# Interface Edits in an Antibody Fv Against a DUF2958 Domain-Containing Protein

The target is a DUF2958 domain-containing protein from *Mesorhizobium*.

Target sequence: MIPIAQMEKLLENGRASAERGRSLDHFPVVRIISLDTGSEWLLSERSPHNDMLAFGAFFPGDGSVPLMGWVSIPGLIYNRSRAGRLLDFDPDYRPSKPIGAIAPEVRFVGEIPSKP

Starting antibody, heavy chain (HC) and light chain (LC), each numbered sequentially: VH: QVQLQHSGGGLEQPGGSLRISCAASGFTVRDYAMSWVRQAPGKGLQWVSTINAGGSGTHYADSVRGRFTVSRDTSKNMVYLQMNSLRVEDTALYYCVKGHYEKFFWGQGTLVTVSS VL: DIQMTQSPATLSVSPGETVTLSCRASQSVGFNLAWYRHKAGQAPMILVSGASYRQSGAPARFSGSGYGTEFTLTITSLQSEDFAVYYCLQYYDERWTFGQGTKVEVK

Backbone model:
Amino acid sequence: MIPIAQMEKLLENGRASAERGRSLDHFPVVRIISLDTGSEWLLSERSPHNDMLAFGAFFPGDGSVPLMGWVSIPGLIYNRSRAGRLLDFDPDYRPSKPIGAIAPEVRFVGEIPSKP
Amino acid sequence: QVQLQHSGGGLEQPGGSLRISCAASGFTVRDYAMSWVRQAPGKGLQWVSTINAGGSGTHYADSVRGRFTVSRDTSKNMVYLQMNSLRVEDTALYYCVKGHYEKFFWGQGTLVTVSS
Amino acid sequence: DIQMTQSPATLSVSPGETVTLSCRASQSVGFNLAWYRHKAGQAPMILVSGASYRQSGAPARFSGSGYGTEFTLTITSLQSEDFAVYYCLQYYDERWTFGQGTKVEVK
Repeated sequence: MIPIAQMEKLLENGRASAERGRSLDHFPVVRIISLDTGSEWLLSERSPHNDMLAFGAFFPGDGSVPLMGWVSIPGLIYNRSRAGRLLDFDPDYRPSKPIGAIAPEVRFVGEIPSKP
Repeated sequence: QVQLQHSGGGLEQPGGSLRISCAASGFTVRDYAMSWVRQAPGKGLQWVSTINAGGSGTHYADSVRGRFTVSRDTSKNMVYLQMNSLRVEDTALYYCVKGHYEKFFWGQGTLVTVSS
Repeated sequence: DIQMTQSPATLSVSPGETVTLSCRASQSVGFNLAWYRHKAGQAPMILVSGASYRQSGAPARFSGSGYGTEFTLTITSLQSEDFAVYYCLQYYDERWTFGQGTKVEVK
């Protein structure tokens, strides 16, 4: 479960980007991991136009090229791995740099996976 | 799909006025920065004006400041460029542009010709 | 304003060669960097946006990369239509700014 303070920060970042009409390369706010696959999501924004969508980077557990795009928040919260396990929210995540600096080789897509 | 449809171009005399417009579909113009860019005959692209999302500001190239005004009508999902005190050097193909992260969306452009 | 500096100013190369063009920003623009090609007598063609996203009309031989302040455009197997001037531009700031261009010319 993502804490309300982090949900509000995601929305604050999304509003700032939307106000300018461009991406502002925010620091990630939320880290979600799949212990089954090693997949990782770093989320930086939440859409003010559709509050069930977040923007961020997805790091496949197999080490393939990271993806950047939109993802369903309910999909992340309620999806289960093939082993039936929920994804784990990292309560101790502390970002040190903007999301683009973490994944400078990222490939942009319209939608990143919500399942590991 | 994002589409940008231009209209309003034409022939004017120096000192005249003209309003060009850009109708958007596939997104809400209030939610994104929108830019005008022009290409004069035989020349490269020149930035003209930007209107930020939500009415948070307008910006102009020095060559047009005080003569051109960018605006939008959110009820019609339209962006406008009001061009006053036209000069021969304003002759160009004018493009309305939406830029966001990895994607540019351009309209087809509308031609403005300023001559005696 | 964010200054955009391109290098080299001119490349003299033969058809079929691979070239790499560089663009540096005076401050971070994140991924908000585009490349366009301009040939005399023709409309500019946007090749890459988002630093690395090739536009649907751009040939596959064009590829971009970079983040922040340093960006490259690579053209593999140069074709005759690729001898032109190439510009980078940043659209991170409200006031878009352009590099001075790199001319790619036949040796």

Every structure and every effect on binding described here is computed, read from a structure prediction model's own assessment of the interface, and none is measured.

## CDR-H1 and CDR-H2

The first mutant carries HC A33S. In the starting design, A33 sits in CDR-H1 and packs against target G21. With A33S installed, the binder is predicted to prove equivalent to the starting design, which remains the incumbent, the best design so far. S33 still packs against G21, while LC E94, elsewhere in the interface, loses its salt bridge with target R22. Serine is only slightly larger and more polar than alanine, which probably explains why so little changes.

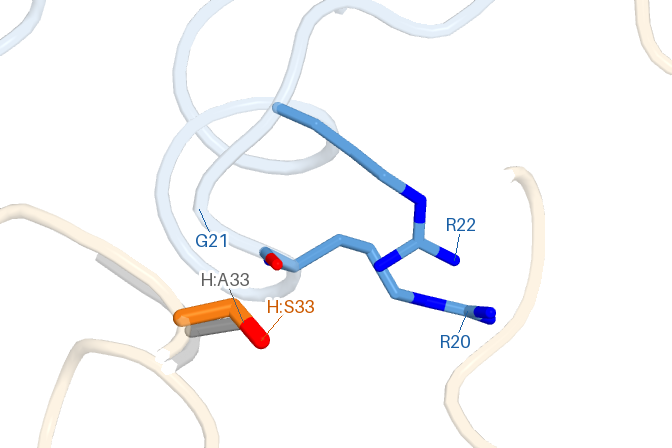
HC A33S with target residues R20, G21 and R22; the old side chain is gray, the new one orange and the target blue. Dashes in these pictures mark polar contacts in a single prediction; the text goes by what most predictions agree on, which may be fewer bonds.

The next mutant carries HC S56R in CDR-H2, where S56 packs against target E19. Scored S56R. Predicted verdict: neutral, and the incumbent stays. R56 makes only slight contact with E19, and neighboring HC A53 no longer packs there. Arginine's positive charge could in principle suit the acidic E19, but no salt bridge is modelled, so that potential attraction seems to go unused.

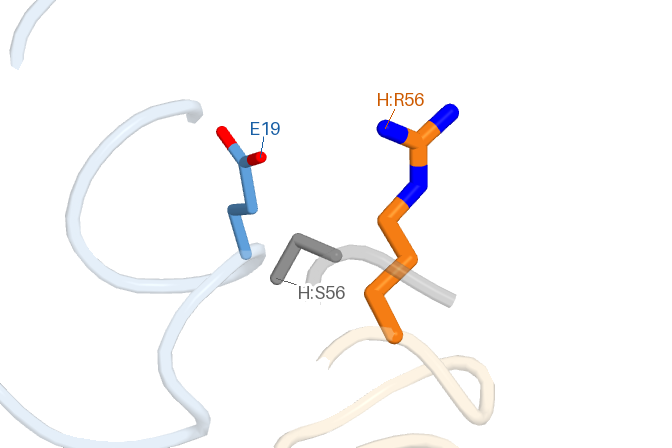
HC S56R beside target residue E19.

## CDR-H3, with CDR-H2 and CDR-L3

HC Y101Q changes a residue in the middle of CDR-H3. In the incumbent, Y101 forms a backbone hydrogen bond to target S23 and packs against S23, F55 and F108. Y101Q is predicted to make binding stronger, and it is carried forward. Q101 now packs against target W70 instead. The light chain gains ground: F31 reaches M68, the S52 side chain hydrogen-bonds to the backbone of F108, and Y53 packs against F108, although Y92 gives up L24. A likely reason is that the smaller, non-aromatic glutamine leaves more of the greasy target surface to the light chain.

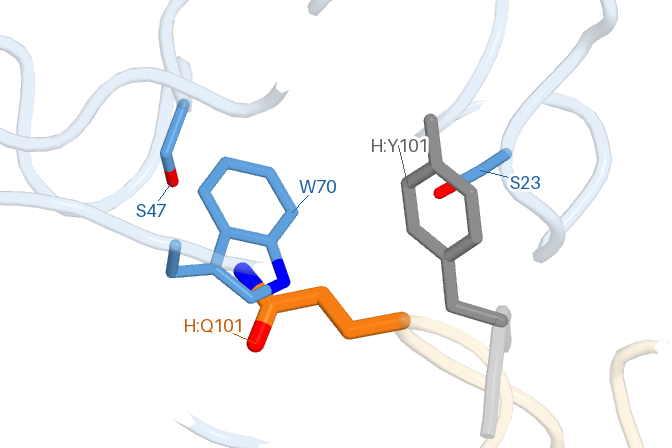
HC Y101Q with target residues S23, S47 and W70, the old binder laid onto the new pose.

The following mutant combines HC G54D and HC G55S in CDR-H2 with LC E94D in CDR-L3. Neither glycine has a steady target contact, whereas E94 forms a salt bridge with target R20. With these edits, the overall complex is predicted to be more tightly bound, and all of them join the incumbent. D94 pairs with R22 rather than R20. D54 lies near E19, a like charge that should not help by itself, and S55 still touches nothing steadily. Elsewhere, HC A33 packs against R20, HC E102 against W70, and LC F31 trades G100 for S23. Aspartate keeps the negative charge that suits the arginines, but the gain cannot be assigned to any single edit.

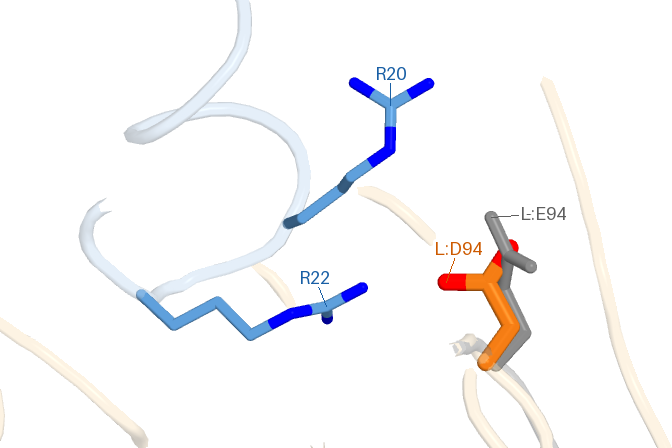
LC E94D with target residues R20 and R22.

## CDR-L1 and CDR-L3

LC F31R replaces an aromatic residue in CDR-L1. In the incumbent, F31 packs against target S23, D25, F55, M68 and F108. With F31R installed, the binder is predicted to prove far inferior, so F31 stays. R31 keeps only M68. HC D54 does gain a salt bridge with R20 and packing on E19, but HC E102 loses W70 and LC Y53 loses V109. The likely problem is a charged side chain placed where the target mostly offers hydrophobic surface.

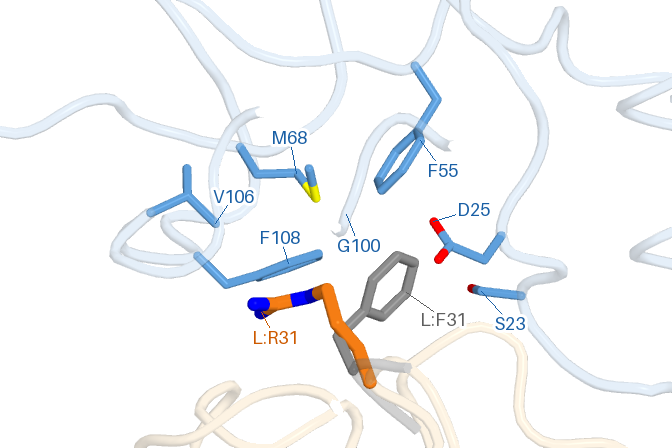
LC F31R with target residues S23, D25, F55, M68, G100, V106 and F108.

The next mutant pairs LC Y91F with LC Y92F in CDR-L3. Y91 makes a backbone hydrogen bond to target R22 and packs against it; Y92 also makes a backbone hydrogen bond to R22. Scored Y91F with Y92F. Predicted verdict: a large loss, and the incumbent is unchanged. Both phenylalanines keep the contacts their tyrosines had, and the only listed loss is HC E102's packing on W70. The edits remove the polar hydroxyl groups, but the contacts do not explain why this should cost so much, nor which position matters more.

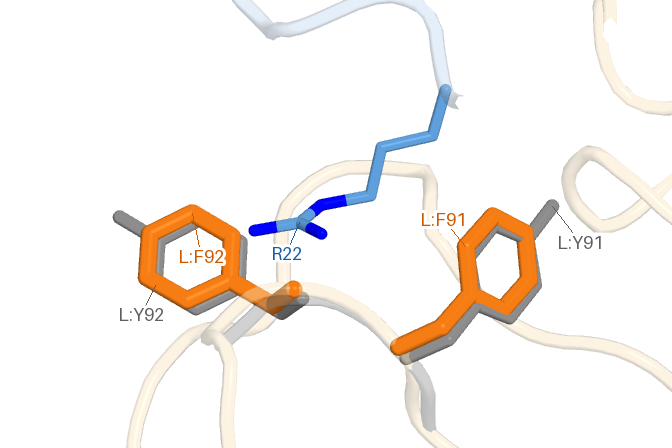
LC Y91F and LC Y92F beside target residue R22.

## CDR-H1 and CDR-H3

This mutant joins HC D31K in CDR-H1 to HC E102F in CDR-H3. D31 only grazes target H49. E102 does more: its side chain hydrogen-bonds to the backbone of S23 and packs against W70 and F108. Together, D31K and E102F are predicted to make binding weaker, and neither is kept. K31 gains a side-chain hydrogen bond to the backbone of P48. F102 packs against F55 and F108 but loses the bond to S23, HC Q101 leaves W70, and LC F31 shifts from S23 and D25 toward G100 and V106. Phenylalanine cannot replace glutamate's polar bond, a plausible part of the loss, though D31K may contribute.

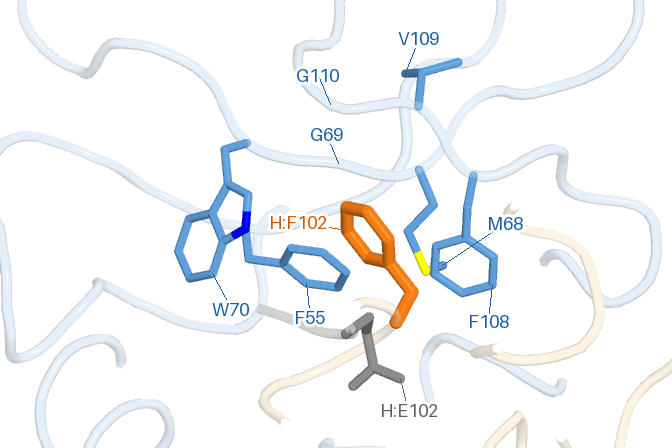
HC E102F with target residues F55, M68, G69, W70, F108, V109 and G110.

HC E102H tests the same CDR-H3 position alone, starting from the same glutamate contacts with S23, W70 and F108. With E102H, the overall complex is predicted to be much more loosely bound, and E102 remains. H102 packs against F55 and F108 without the hydrogen bond to S23. New contacts appear, with HC H100 on A18 and HC Q101 on S23 and hydrogen-bonded to E45, but LC F31 loses S23, D25 and F55. Here the cost belongs to position 102 itself, probably because histidine gives up glutamate's negative charge and its polar bond.

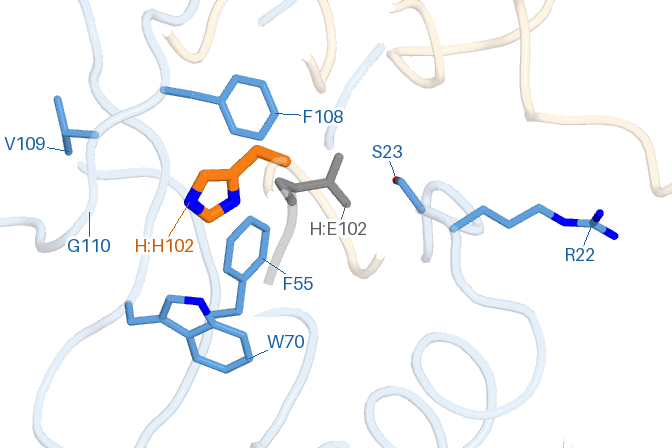
HC E102H with target residues R22, S23, F55, W70, F108, V109 and G110.

## CDR-H2, with the Light-Chain Loops

HC N52L and LC Y92D come next. N52, in CDR-H2, packs against target E19, while Y92 holds its backbone hydrogen bond to R22. With N52L and Y92D installed, the binder is predicted to prove superior, and both enter the incumbent. L52 packs against R20 instead of E19. D92 keeps the backbone bond to R22, and nearby LC D94 adds a salt bridge with R20. Another negative charge near these arginines is a reasonable fit, but the edits arrive together and their shares remain unknown.

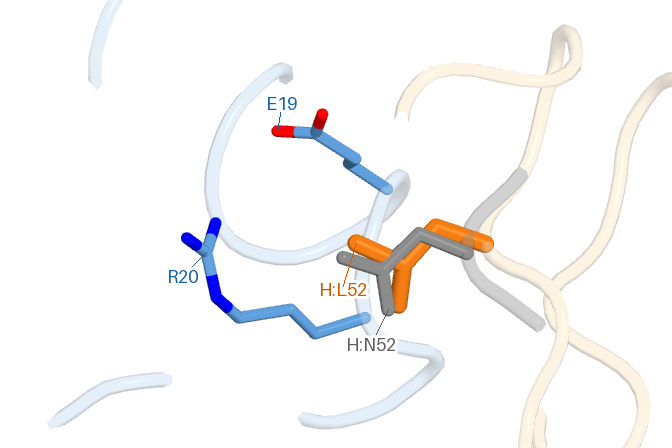
HC N52L with target residues E19 and R20.

The next mutant changes HC L52H, LC F31Y and LC D94Q together. In the incumbent, L52 packs against R20; F31 packs against S23, L24, D25, F55, M68 and F108; and D94 forms salt bridges with R20 and R22. Scored L52H, F31Y and D94Q. Predicted verdict: a large loss, with nothing carried forward. The model does not settle on a trustworthy arrangement, so no new contacts can be read. Neutral glutamine cannot form D94's salt bridges, which may be part of the problem, but the edits cannot be separated.

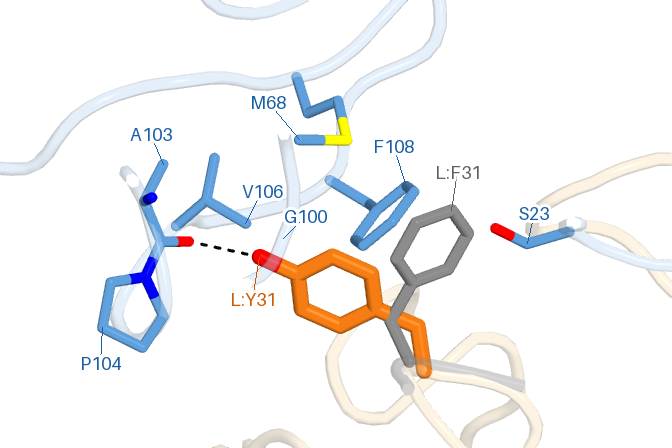
LC F31Y with target residues S23, M68, G100, A103, P104, V106 and F108.

## CDR-H1 and CDR-L3

HC D31S is paired with LC Y91R. D31 still only grazes H49, while Y91 has its backbone hydrogen bond to R22 and packs against that residue. D31S with Y91R is predicted to make binding far weaker, and the incumbent stands. S31 lightly touches A18 and H49. R91 keeps the R22 contacts and adds a side-chain hydrogen bond to the backbone of G21. Meanwhile, HC Q101 exchanges W70 for a hydrogen bond to E45, HC E102 loses its bond to S23, and LC F31 leaves S23 for G100 and V106. Placing arginine against R22 brings like charges together, a likely contributor.

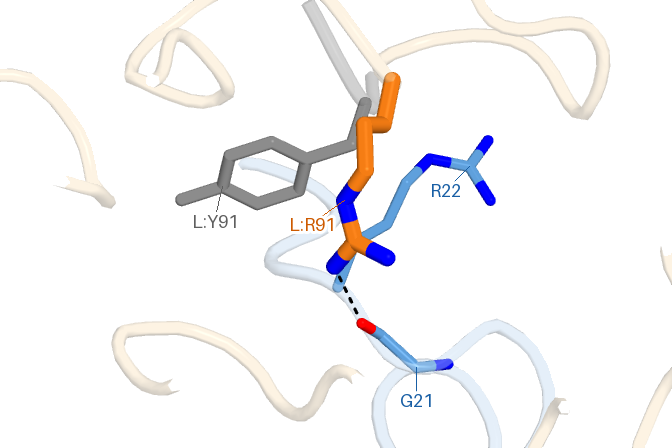
LC Y91R with target residues G21 and R22.

LC Y91D and LC D93M put both changes in CDR-L3. Y91 contacts R22 as before, and D93 merely brushes it. With Y91D and D93M, the overall complex is predicted to be much more loosely bound, and both edits are dropped. D91 retains the earlier contacts and adds a salt bridge with R22; M93 gains a backbone hydrogen bond to R22. HC Q101 also bonds backbone to backbone with G21, and LC F31 packs on G100. Against this, HC Y32 loses H49 and HC S56 loses its side-chain hydrogen bond and packing on E19. The new charge pairing evidently does not offset the damage, whose full cause the contacts leave open.

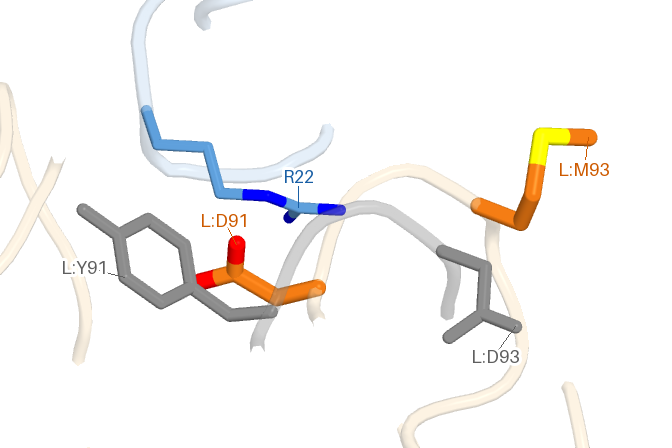
LC Y91D and LC D93M beside target residue R22.

## CDR-H2, CDR-H3 and CDR-L2

HC L52K, LC F31V and LC Y53A form the next mutant. L52 packs against R20, F31 fills its mostly hydrophobic site around F55, M68 and F108, and Y53, in CDR-L2, packs against F108, V109 and G110. With these edits installed, the binder is predicted to prove far inferior, and the incumbent is retained. Again the modelled arrangement is too uncertain to supply new contacts. Valine and alanine are smaller than the aromatic residues they replace and offer less surface for packing, while lysine brings a like charge toward R20; any of these could contribute.

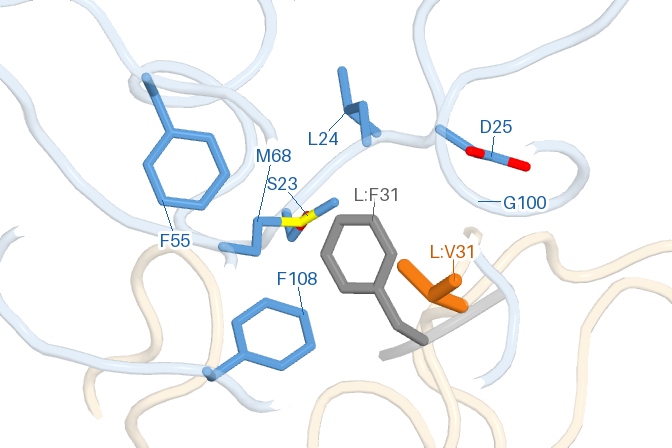
LC F31V with target residues S23, L24, D25, F55, M68, G100 and F108.

HC L52I and LC Y91E are tried together, replacing L52's packing on R20 and the tyrosine that contacts R22. Scored L52I with Y91E. Predicted verdict: a large loss, and neither edit is kept. I52 loses R20 and only skims E19. E91 keeps the backbone bond and packing on R22, but no salt bridge appears. HC Q101 gains a backbone bond with G21, LC F31 packs on G100, and LC D93 bonds to R22 through its backbone; HC Y32 loses H49, and HC S56 loses E19. Isoleucine is as greasy as leucine but differently shaped, which may explain the lost R20 contact, though not necessarily the whole result.

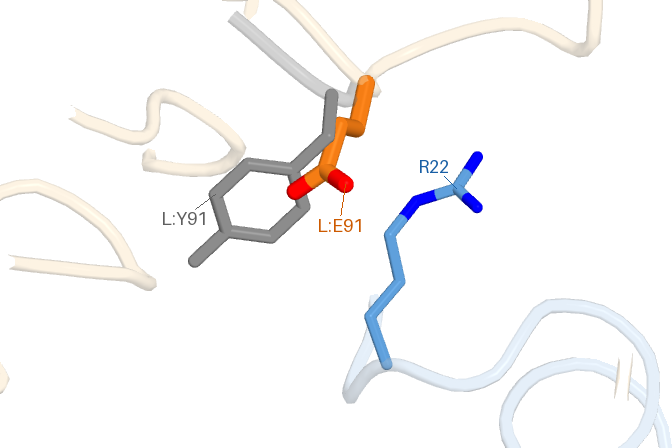
LC Y91E beside target residue R22.

HC G99V, in CDR-H3, accompanies LC S52A, in CDR-L2. G99 lightly touches G21, whereas the S52 side chain hydrogen-bonds to the backbone of F108. G99V with S52A is predicted to make binding far weaker, and the incumbent stays. V99 now packs against G21, but A52 only lightly touches V106 and F108. Alanine has no polar group with which to keep serine's hydrogen bond, a likely part of the cost; the bulkier V99 cannot be ruled out.

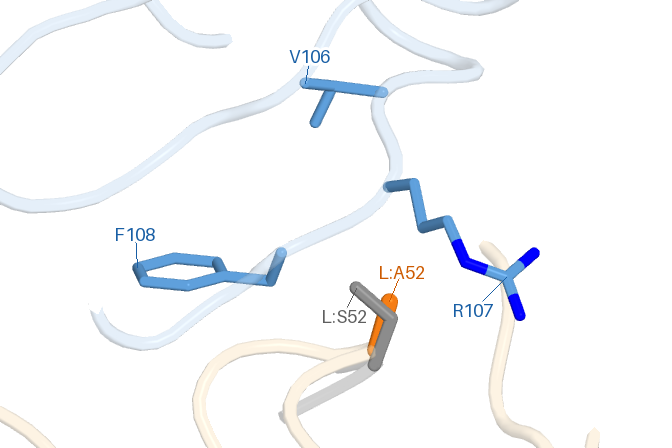
LC S52A with target residues V106, R107 and F108.

HC L52F and HC G99D alter CDR-H2 and CDR-H3 together. L52 packs against R20, and G99 lightly touches G21. With L52F and G99D, the overall complex is predicted to be much more loosely bound, and neither is adopted. F52 still packs against R20, and D99 brushes R20 and G21 without a salt bridge. The visible disruption lies elsewhere: LC F31 leaves S23, D25 and F55 for G100 and V106. That shift probably matters, but the contacts do not show which edit causes it.

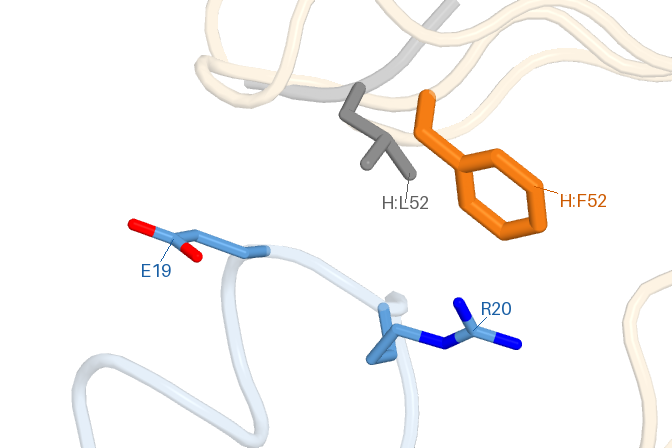
HC L52F with target residues E19 and R20.

## The Resulting Interface

The best design combines HC N52L, G54D, G55S and Y101Q with LC Y92D and E94D. It is predicted to bind far better than the starting antibody, and its modelled interface is confident.

Best design, heavy and light chains: VH: QVQLQHSGGGLEQPGGSLRISCAASGFTVRDYAMSWVRQAPGKGLQWVSTILADSSGTHYADSVRGRFTVSRDTSKNMVYLQMNSLRVEDTALYYCVKGHQEKFFWGQGTLVTVSS VL: DIQMTQSPATLSVSPGETVTLSCRASQSVGFNLAWYRHKAGQAPMILVSGASYRQSGAPARFSGSGYGTEFTLTITSLQSEDFAVYYCLQYDDDRWTFGQGTKVEVK

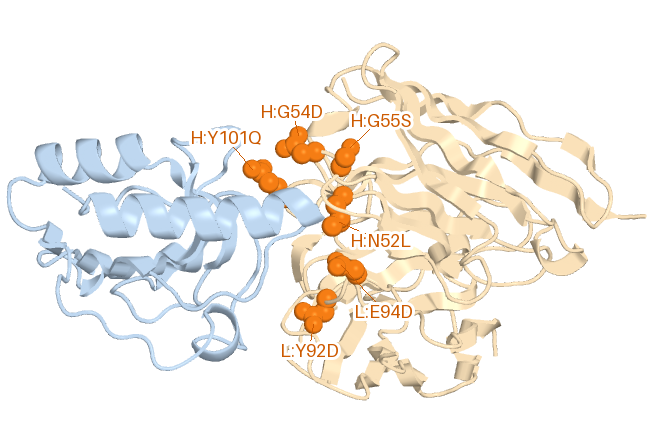
The whole final complex, target pale blue and binder pale orange, with side chains that differ from the start as orange spheres.

## What This Target Wants from a Binder

The predictions favor a large, uncharged aromatic at LC 31, where F31 packs among S23, L24, D25, F55, M68 and F108. Arginine alone is predicted to be very costly there; tyrosine and valine also fail, but only alongside other edits.

They also favor acidic side chains facing R20 and R22. Aspartate at LC 94 serves this role, and aspartate at LC 92 is compatible with it. More acid is not automatically better: aspartate or glutamate at LC 91 appears in much weaker mutants. Y91 is best left alone, since every replacement tried there loses badly, though always with a companion edit and for reasons the contacts do not settle.

At HC 102, glutamate is favored for its bond to the S23 backbone, and the histidine edit isolates its importance. At HC 101, glutamine is preferred over bulky tyrosine. Leucine at HC 52 suits R20 best among the residues tried, but each was tested in company. The small polar S52 and aromatic Y53 on the light chain appear worth keeping for their contacts around F108, with the same caution.

HC 33 and HC 56 tolerate the single changes tried in the starting design. Overall, the predictions advise against placing positive charge near the arginines or in the hydrophobic site, and against giving up the polar bonds to the S23 and F108 backbones.